# Designing a nanobody against a Faecalicoccus winged helix-turn-helix protein

The target is a winged helix-turn-helix domain-containing protein from Faecalicoccus: MTQATKLLEYLKEHGAITEKQALSYLKIKRLSARIHDLRELGYEIETVYKTGENEYGKHRYVDKYRLKGEYK

The starting binder is a nanobody of 121 residues: QVQLVESGGGLVQAGGSLRLSCAASGFTFSLGALYWYRQAPGKEREWVAAINLVDGRTRYADSVKGRFTISRDNAKNTVYLQMNSLKPEDTAVYYCNVLLAASDESLGRYWGQGTQVTVSA

In silico complex, binder last:
Amino acid sequence: MTQATKLLEYLKEHGAITEKQALSYLKIKRLSARIHDLRELGYEIETVYKTGENEYGKHRYVDKYRLKGEYK
Amino acid sequence: QVQLVESGGGLVQAGGSLRLSCAASGFTFSLGALYWYRQAPGKEREWVAAINLVDGRTRYADSVKGRFTISRDNAKNTVYLQMNSLKPEDTAVYYCNVLLAASDESLGRYWGQGTQVTVSA
Repeated sequence: MTQATKLLEYLKEHGAITEKQALSYLKIKRLSARIHDLRELGYEIETVYKTGENEYGKHRYVDKYRLKGEYK
Repeated sequence: QVQLVESGGGLVQAGGSLRLSCAASGFTFSLGALYWYRQAPGKEREWVAAINLVDGRTRYADSVKGRFTISRDNAKNTVYLQMNSLKPEDTAVYYCNVLLAASDESLGRYWGQGTQVTVSA
């Protein structure tokens, strides 16, 4: 079972995934690359951002990826 | 190993119909999608239609919606493009292309050699 297949199954079951979840549960080191693969196959996956702040100001980071549509 | 063979192209008058076939071999059904592209002389290759190989969802370029239908015969491992109400602007070499989750960290992309469609006025 490929990483892309494992990722899709996870997203269908749970709706979303973080980088920590992908690494810990699925052993996927490059989540953004696997998300790109699924998007290329036609799956609608949203990038959800969060805001962080350091000494130079506010910065936006990827929080999670969310599968949209009628998947479970 | 993975082979795609297009067929069904030809010469047809405007308003006519053709059905293209893309016969696939050399892979087990897996996570993937099959696409039709076309390229007219002097133009860039453009996407026409897609079908998801797992759930069968279809998508179409705006220029062909309502006229073209992509479908699949699972028993024959073949994808079809039914082209109705053809226009001279549809004249092109039509290619099928498949993306498969064939390795752990990447998709495999495979192209057929194309089939010519010519629509005369």

The site on the target includes helical stretches around Gln3 to Leu8 and Arg34 to Leu41, along with Tyr43 in a strand and Tyr71 in a loop. The nanobody meets it with its binding loops, CDR1, CDR2 and CDR3. Every structure and binding outcome here is computed, not measured.

All mutations are in the binder. Each variant is built on and compared with the working design, the best one so far.

1. In CDR3, Asp104 rests against target Gln3 and hydrogen-bonds to it, partly backbone to backbone. Should Asp104Gly be avoided? Yes, predicted binding drops. No reliable pose emerges, but glycine probably gives up the side-chain contacts and loosens the loop.

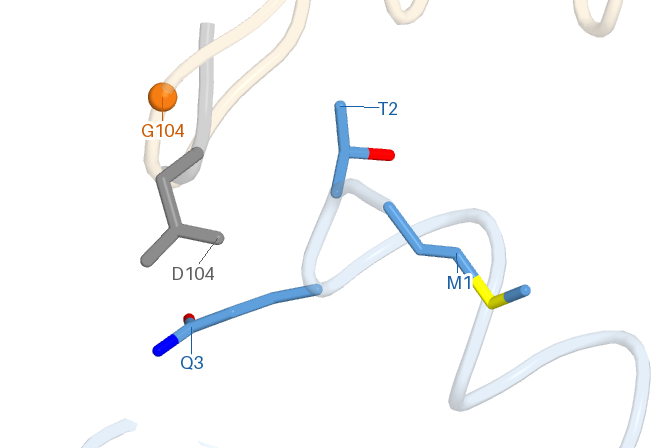
Asp104Gly beside target Met1, Thr2 and Gln3, with the old side chain gray, the new one orange and target residues blue. Dashes in these pictures mark polar contacts in a single prediction; a bond that most other predictions lack is treated as absent in the text.

2. Leu31 in CDR1 nestles among target Ala4, Leu8, Leu41 and Tyr43, while Asn52 in CDR2 hydrogen-bonds to that tyrosine. What do Leu31Trp and Asn52Leu do to the strength of the complex? They are predicted to weaken it. The pose is uncertain, so either the bulky tryptophan or the loss of a polar group could be responsible.

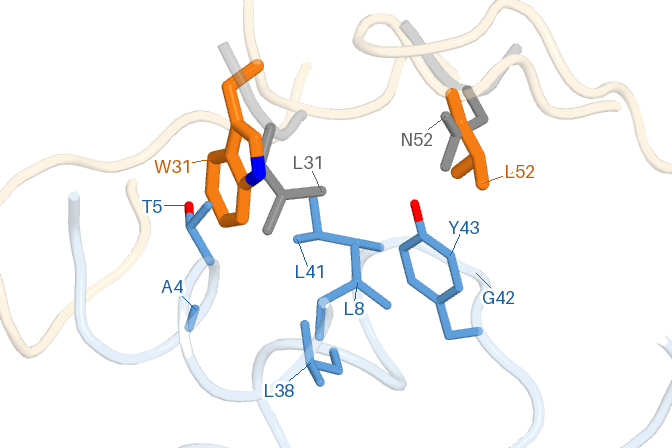
Leu31Trp and Asn52Leu among target Ala4, Leu8, Leu41 and Tyr43.

3. In CDR3, Ala101 grazes target Thr2, Ala4 and Thr5; Ser106 brushes target Arg34 and Asp37; and Leu107 lies against target Asp37, Glu40 and Leu41. In short, what is the expected effect of Ala101Leu, Ser106Thr and Leu107Gly? They are expected to diminish binding greatly. No dependable structure results, though losing the packing of Leu107 is a plausible contributor.

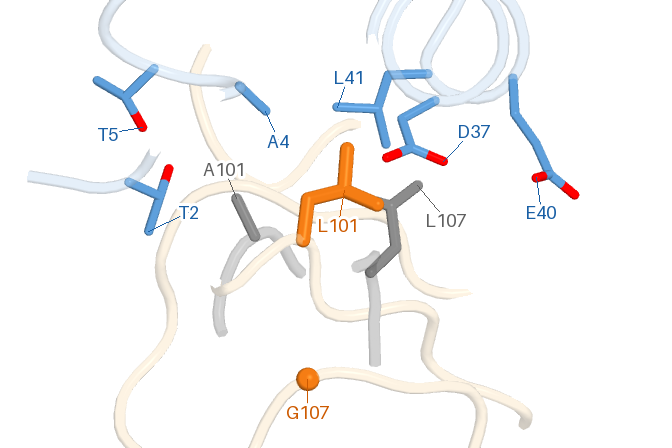
Ala101Leu and Leu107Gly with target Thr2, Ala4, Thr5, Asp37, Glu40 and Leu41.

4. Arg109 in CDR3 forms a salt bridge with target Glu40. True or false: Arg109Asn changes binding very little? False; predicted binding deteriorates. The new contacts are unclear, but a short, neutral asparagine cannot replace the charge pairing.

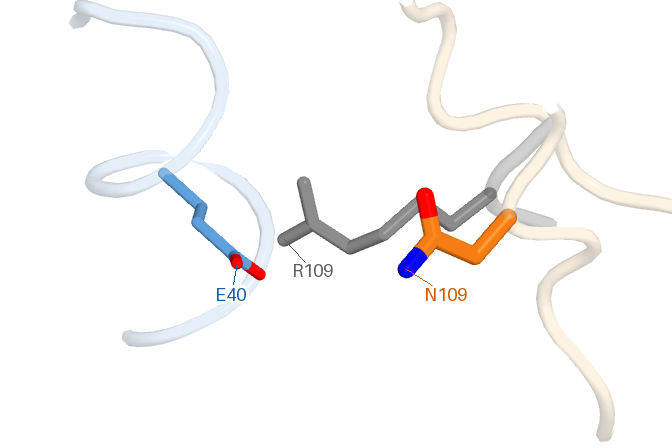
Arg109Asn near target Glu40, laid onto the earlier design's pose.

5. In CDR2, Asp55 only skims target Tyr43, while Arg57 leans on target Tyr71 and hydrogen-bonds to it. Would you estimate that Asp55Ile with Arg57Thr strengthens, weakens or preserves binding? The pair strengthens it, by this prediction, and joins the working design. Ile55 packs against both target tyrosines, while Thr57 makes no lasting contact. Binder Asn52 gains packing on target Tyr43 and a hydrogen bond to the backbone of target Leu41, which binder Leu99 no longer covers. Setting a nonpolar side chain against aromatic rings probably helps, although neither mutation is tested alone.

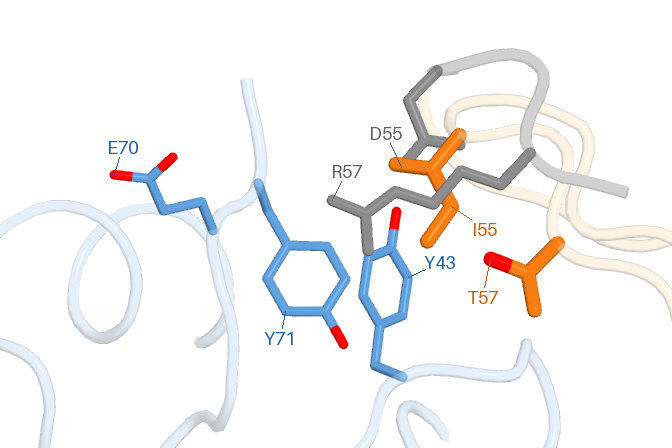
Asp55Ile and Arg57Thr beside target Tyr43, Glu70 and Tyr71.

6. Binder Ala101 still sits lightly against target Thr2, Ala4 and Thr5. Should Ala101Asp be avoided in this design? Yes, predicted binding drops sharply. The variant has no trustworthy pose, and such faint original contacts do not explain so large a loss.

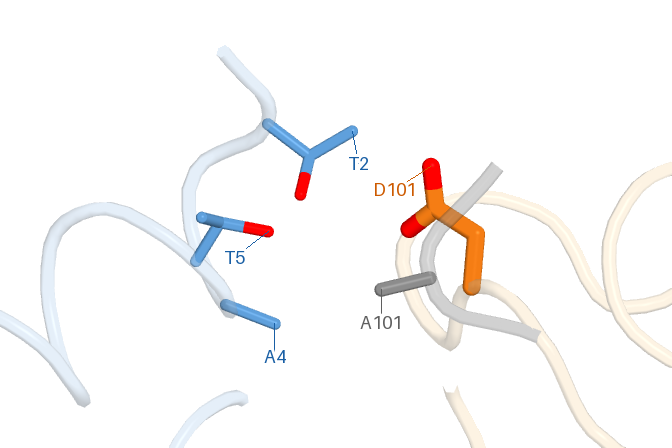
Ala101Asp near target Thr2, Ala4 and Thr5, laid onto the earlier design's pose.

7. Ala33 in CDR1 touches target Leu41. In CDR2, Asn52 hydrogen-bonds to that leucine's backbone and rests on target Tyr43, which binder Val54 just reaches. What do Ala33Ile, Asn52Tyr and Val54Gly do to the complex? They are predicted to strengthen it, and all are carried forward. Ile33 stays on target Leu41, Tyr52 spreads over target Leu41, Gly42 and Tyr71, and Gly54 keeps the faint contact. Binder Leu31 reaches target Leu38, Ile55 reaches target Gly42, and Thr57 hydrogen-bonds to the backbone of target Tyr71. Broader packing seems to outweigh the loss of binder Tyr35's hydrogen bond to target Glu40 and some of Asp104's bonding to target Gln3.

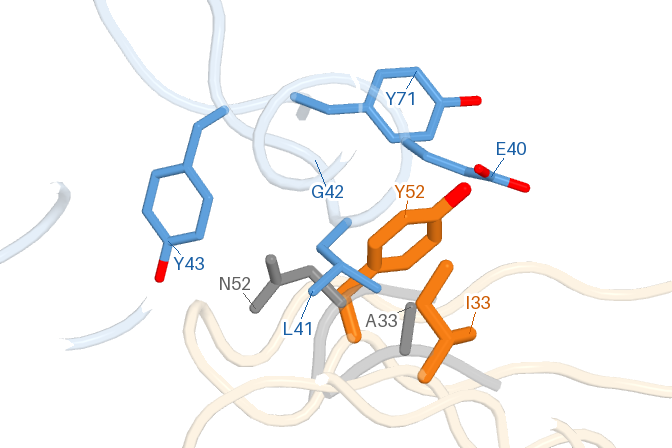
Asn52Tyr and Ala33Ile with target Glu40, Leu41, Gly42, Tyr43 and Tyr71.

8. Arg59 in CDR2 lies along target Tyr71, hydrogen-bonding to it and to the backbone of target Lys72. Binder Ser106 skims target Arg34 and Asp37, and Leu107 covers target Asp37, Glu40 and Leu41. Briefly, what should we expect from Arg59Trp, Ser106Asn and Leu107Tyr? Binding is expected to fall steeply. With no settled pose, lost hydrogen bonds and crowding by the new rings both remain possible causes.

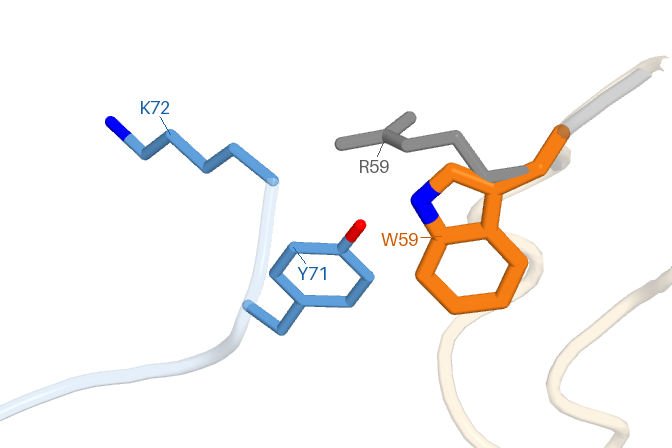
Arg59Trp near target Tyr71 and Lys72, laid onto the earlier design's pose.

9. Several CDR3 contacts are glancing: Ala101 with target Thr2, Ala4 and Leu41; Ser103 with target Thr2; and Ser106 with target Arg34 and Asp37. True or false: Ala101Gly, Ser103Gly and Ser106Ala hardly change binding? False; predicted binding deteriorates severely. The binder cannot be placed with confidence, perhaps because the added glycines make the loop too mobile.

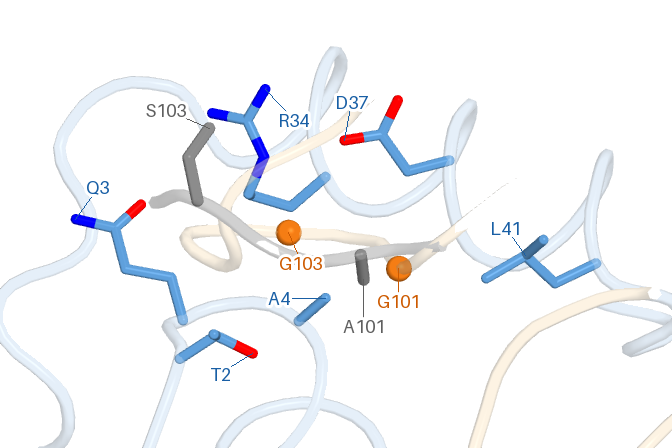
Ala101Gly and Ser103Gly near target Thr2, Ala4 and Leu41, laid onto the earlier design's pose.

10. Gly32 in CDR1 scarcely meets target Leu41, whereas binder Leu107 presses on target Asp37, Glu40 and Leu41. What is your best estimate for Gly32Leu with Leu107Arg: stronger, weaker or preserved binding? Much weaker, by this prediction. Arginine might seem suited to the acidic neighbors, but no convincing pose appears. Lost nonpolar packing or added bulk in CDR1 could be the cause.

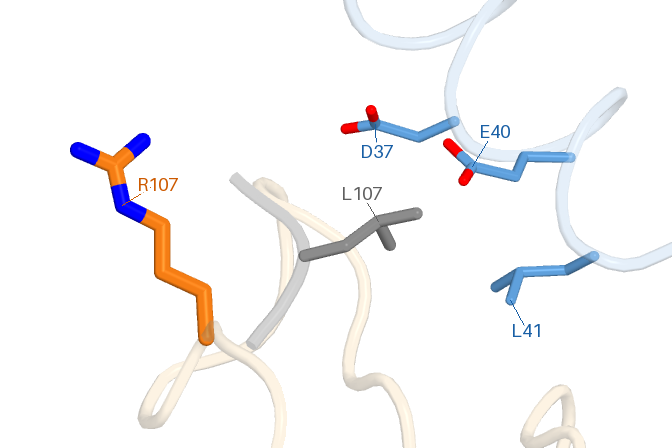
Leu107Arg near target Asp37, Glu40 and Leu41, laid onto the earlier design's pose.

11. Binder Ser106 has only marginal contact with target Arg34 and Asp37. Should Ser106Gly be avoided? No, it boosts predicted binding and enters the working design. Gly106 touches the same residues just as lightly, but the backbone hydrogen bond to target Arg34 passes from binder Glu105 to Asp104. Binder Leu31 gains packing against target Thr5 and Leu8, while Leu99 leaves target Glu40. Glycine may permit a loop shape that seats the whole binder better.

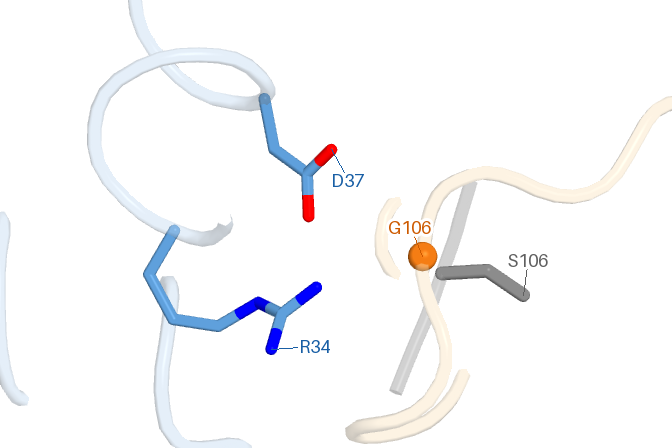
Ser106Gly beside target Arg34 and Asp37.

12. Binder Asp104 now packs against target Gln3 and hydrogen-bonds to its backbone, besides holding target Arg34. Binder Ala101 grazes target Thr2, Ala4 and Leu41. What do Ala101His and Asp104Lys do to the strength of the complex? They are predicted to weaken it greatly. The geometry is unresolved, but histidine may crowd the site, and lysine may be repelled by target Arg34.

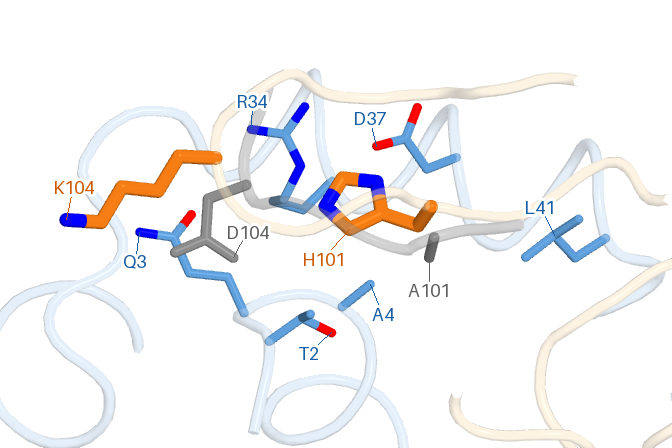
Ala101His and Asp104Lys near target Thr2, Gln3, Ala4 and Arg34, laid onto the earlier design's pose.

13. Ser30 in CDR1 has no consistent partner, Ser103 brushes target Thr2, and Leu107 rests on target Asp37, Glu40 and Leu41. What is the expected effect of Ser30Val, Ser103Glu and Leu107Ile? They are expected to diminish binding sharply. There is no reliable pose to explain why. Isoleucine branches nearer the backbone than leucine and may fit poorly, but the other mutations could matter as much.

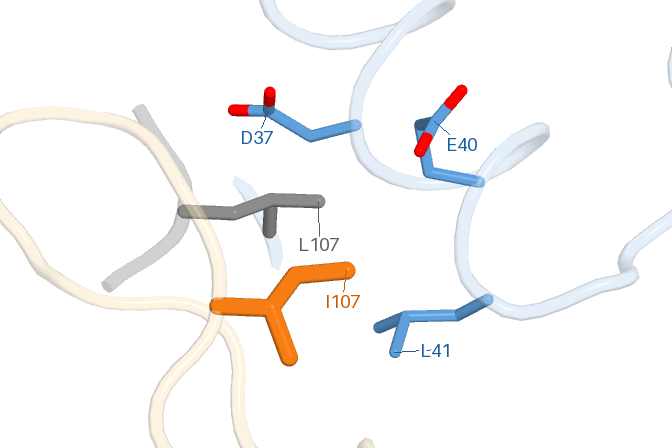
Leu107Ile beside target Asp37, Glu40 and Leu41.

14. Binder Gly32 and Ala101 both skim target Leu41, and the alanine also skims target Thr2 and Ala4. True or false: Gly32Ala with Ala101Asp leaves binding nearly unchanged? False; predicted binding deteriorates. Asp101 hydrogen-bonds to target Thr2 and packs against it and target Ala4, but approaches the like charge of target Asp37. Ala32 adds no contact. Binder Leu31 loses target Ala4, Leu38 and Tyr43, which may outweigh new contacts from Ser30 to target Tyr43 and from Leu99 to target Glu40.

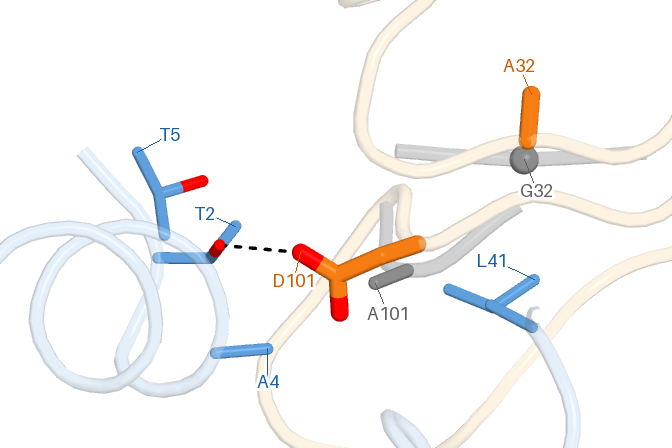
Ala101Asp and Gly32Ala with target Thr2, Ala4, Thr5 and Leu41.

15. Gly54 in CDR2 lies just within reach of target Tyr43. Would you estimate that Gly54Ala strengthens, weakens or preserves binding? It weakens binding greatly, by this prediction. Ala54 keeps the light contact, but binder Tyr52 and Ile55 both lose target Gly42, and Leu31 loses target Thr5. Glycine probably allows a turn that positions its neighbors.

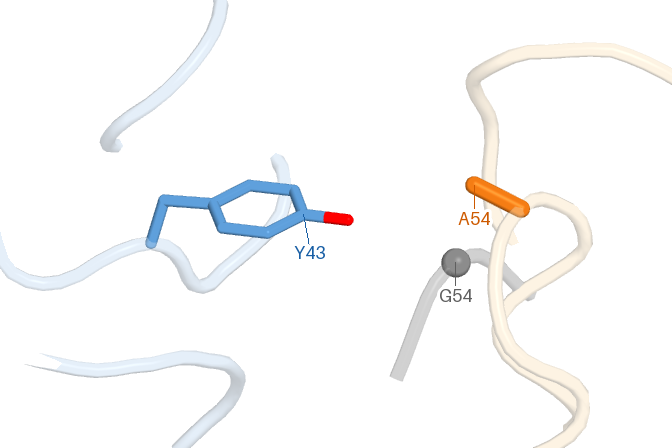
Gly54Ala beside target Tyr43.

16. Binder Gly32 brushes target Leu41, and Leu100 in CDR3 has no stable target contact. Should Gly32Ala with Leu100Arg be avoided? Yes, predicted binding drops. Neither new side chain adds a contact. Despite some gains elsewhere, binder Leu31 loses target Leu38 and Tyr43, and Tyr52 loses target Tyr71. The resemblance to variant 14 suggests that Ala32 displaces its neighbor Leu31.

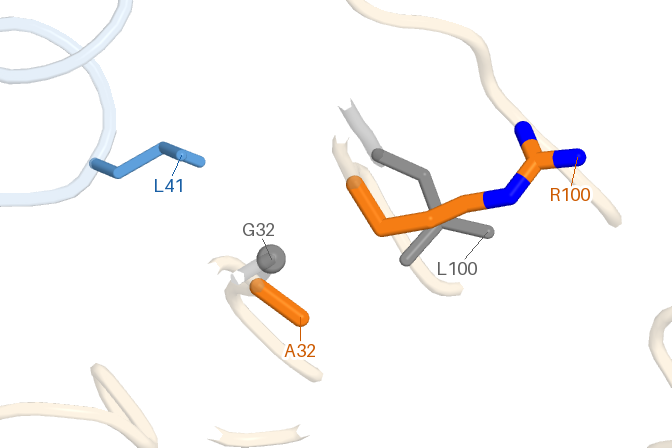
Gly32Ala and Leu100Arg with target Leu41.

17. In the current working design, Ala101 lightly touches target Thr2, Ala4 and Leu41. Briefly, what is the expected effect of Ala101Asp alone? It is expected to have essentially no effect, and alanine stays. Asp101 rests on target Thr2 and hydrogen-bonds to it and target Thr5, perhaps just repaying the cost of shielding a charge from water. Binder Leu99 gains target Glu40, while Leu31 loses target Leu38. The contrast with variant 6 suggests that the surrounding design matters, and the contrast with variant 14 points to Gly32Ala as the liability there.

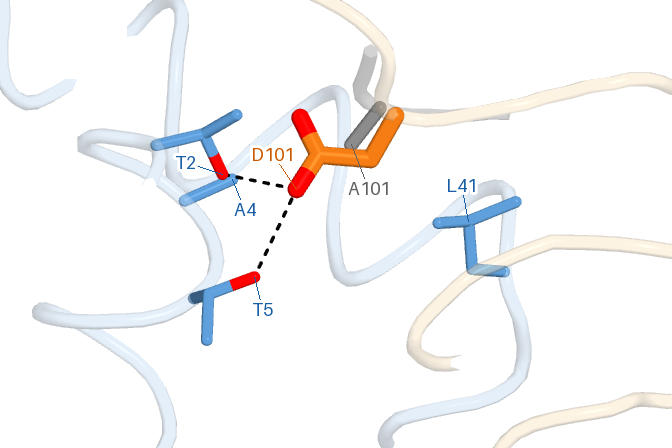
Ala101Asp beside target Thr2, Ala4, Thr5 and Leu41.

18. Binder Leu31 sits among target Ala4, Thr5, Leu8, Leu38 and Tyr43; Ile55 covers target Gly42, Tyr43, Glu70 and Tyr71; and Asp104 holds target Gln3 and Arg34. True or false: Leu31Asn, Ile55Gln and Asp104Ser change binding very little? False; predicted binding deteriorates severely. No clear pose is found, and polar amides are probably poor substitutes at two largely nonpolar patches.

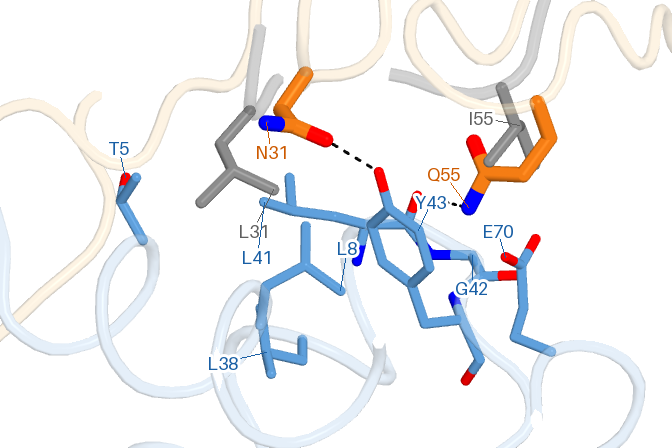
Ile55Gln and Leu31Asn among target Thr5, Leu8, Leu38, Gly42, Tyr43 and Glu70.

19. Binder Leu31 occupies that same pocket, Ser103 grazes target Thr2, and Leu107 lies across target Asp37, Glu40 and Leu41. By your best estimate, do Leu31Ile, Ser103Thr and Leu107Arg strengthen, weaken or preserve binding? They weaken it greatly, by this prediction. The pose is uncertain. Leu107Arg, shared with variant 10, is a suspect, though isoleucine may also fit the pocket badly.

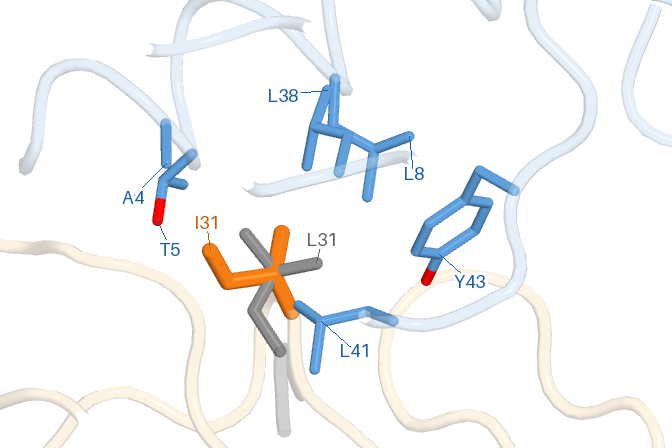
Leu31Ile among target Ala4, Thr5, Leu8, Leu38, Leu41 and Tyr43.

The best design is variant 11, which carries Ala33Ile, Asn52Tyr, Val54Gly, Asp55Ile, Arg57Thr and Ser106Gly. Its interface is modeled with confidence, and it is predicted to bind far better than the start.

Its sequence is: QVQLVESGGGLVQAGGSLRLSCAASGFTFSLGILYWYRQAPGKEREWVAAIYLGIGTTRYADSVKGRFTISRDNAKNTVYLQMNSLKPEDTAVYYCNVLLAASDEGLGRYWGQGTQVTVSA

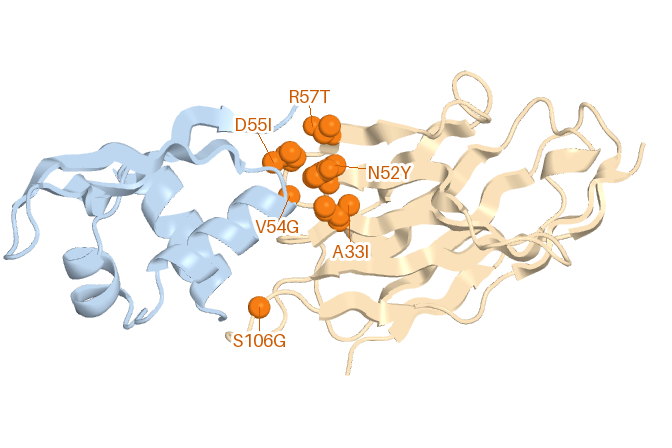
The whole final complex, with the target pale blue, the binder pale orange and side chains that differ from the start as orange spheres.

Against this target, the predictions favor broad nonpolar packing. Binder Leu31 fills the pocket around target Leu8, Leu38 and Tyr43, while binder Ile33, Tyr52, Leu99 and Leu107 surround target Leu41, and binder Ile55 spans the two target tyrosines. Polar residues complete the interface: binder Thr57 and Arg59 hydrogen-bond to target Tyr71, and binder Asp104 to target Gln3 and Arg34. Arginine is favored over asparagine at binder position 109 in the starting design, although its salt bridge is not among the final contacts.

The predictions also favor glycine at binder positions 32, 54 and 106, probably because it lets other residues settle against the target. They argue against enlarging those glycines or stripping the side chain from Asp104, and no tested replacement improves on Ala101. Binder Leu31 and Leu107 are best left alone too, since every variant that replaces either is predicted to bind worse, though always alongside other mutations.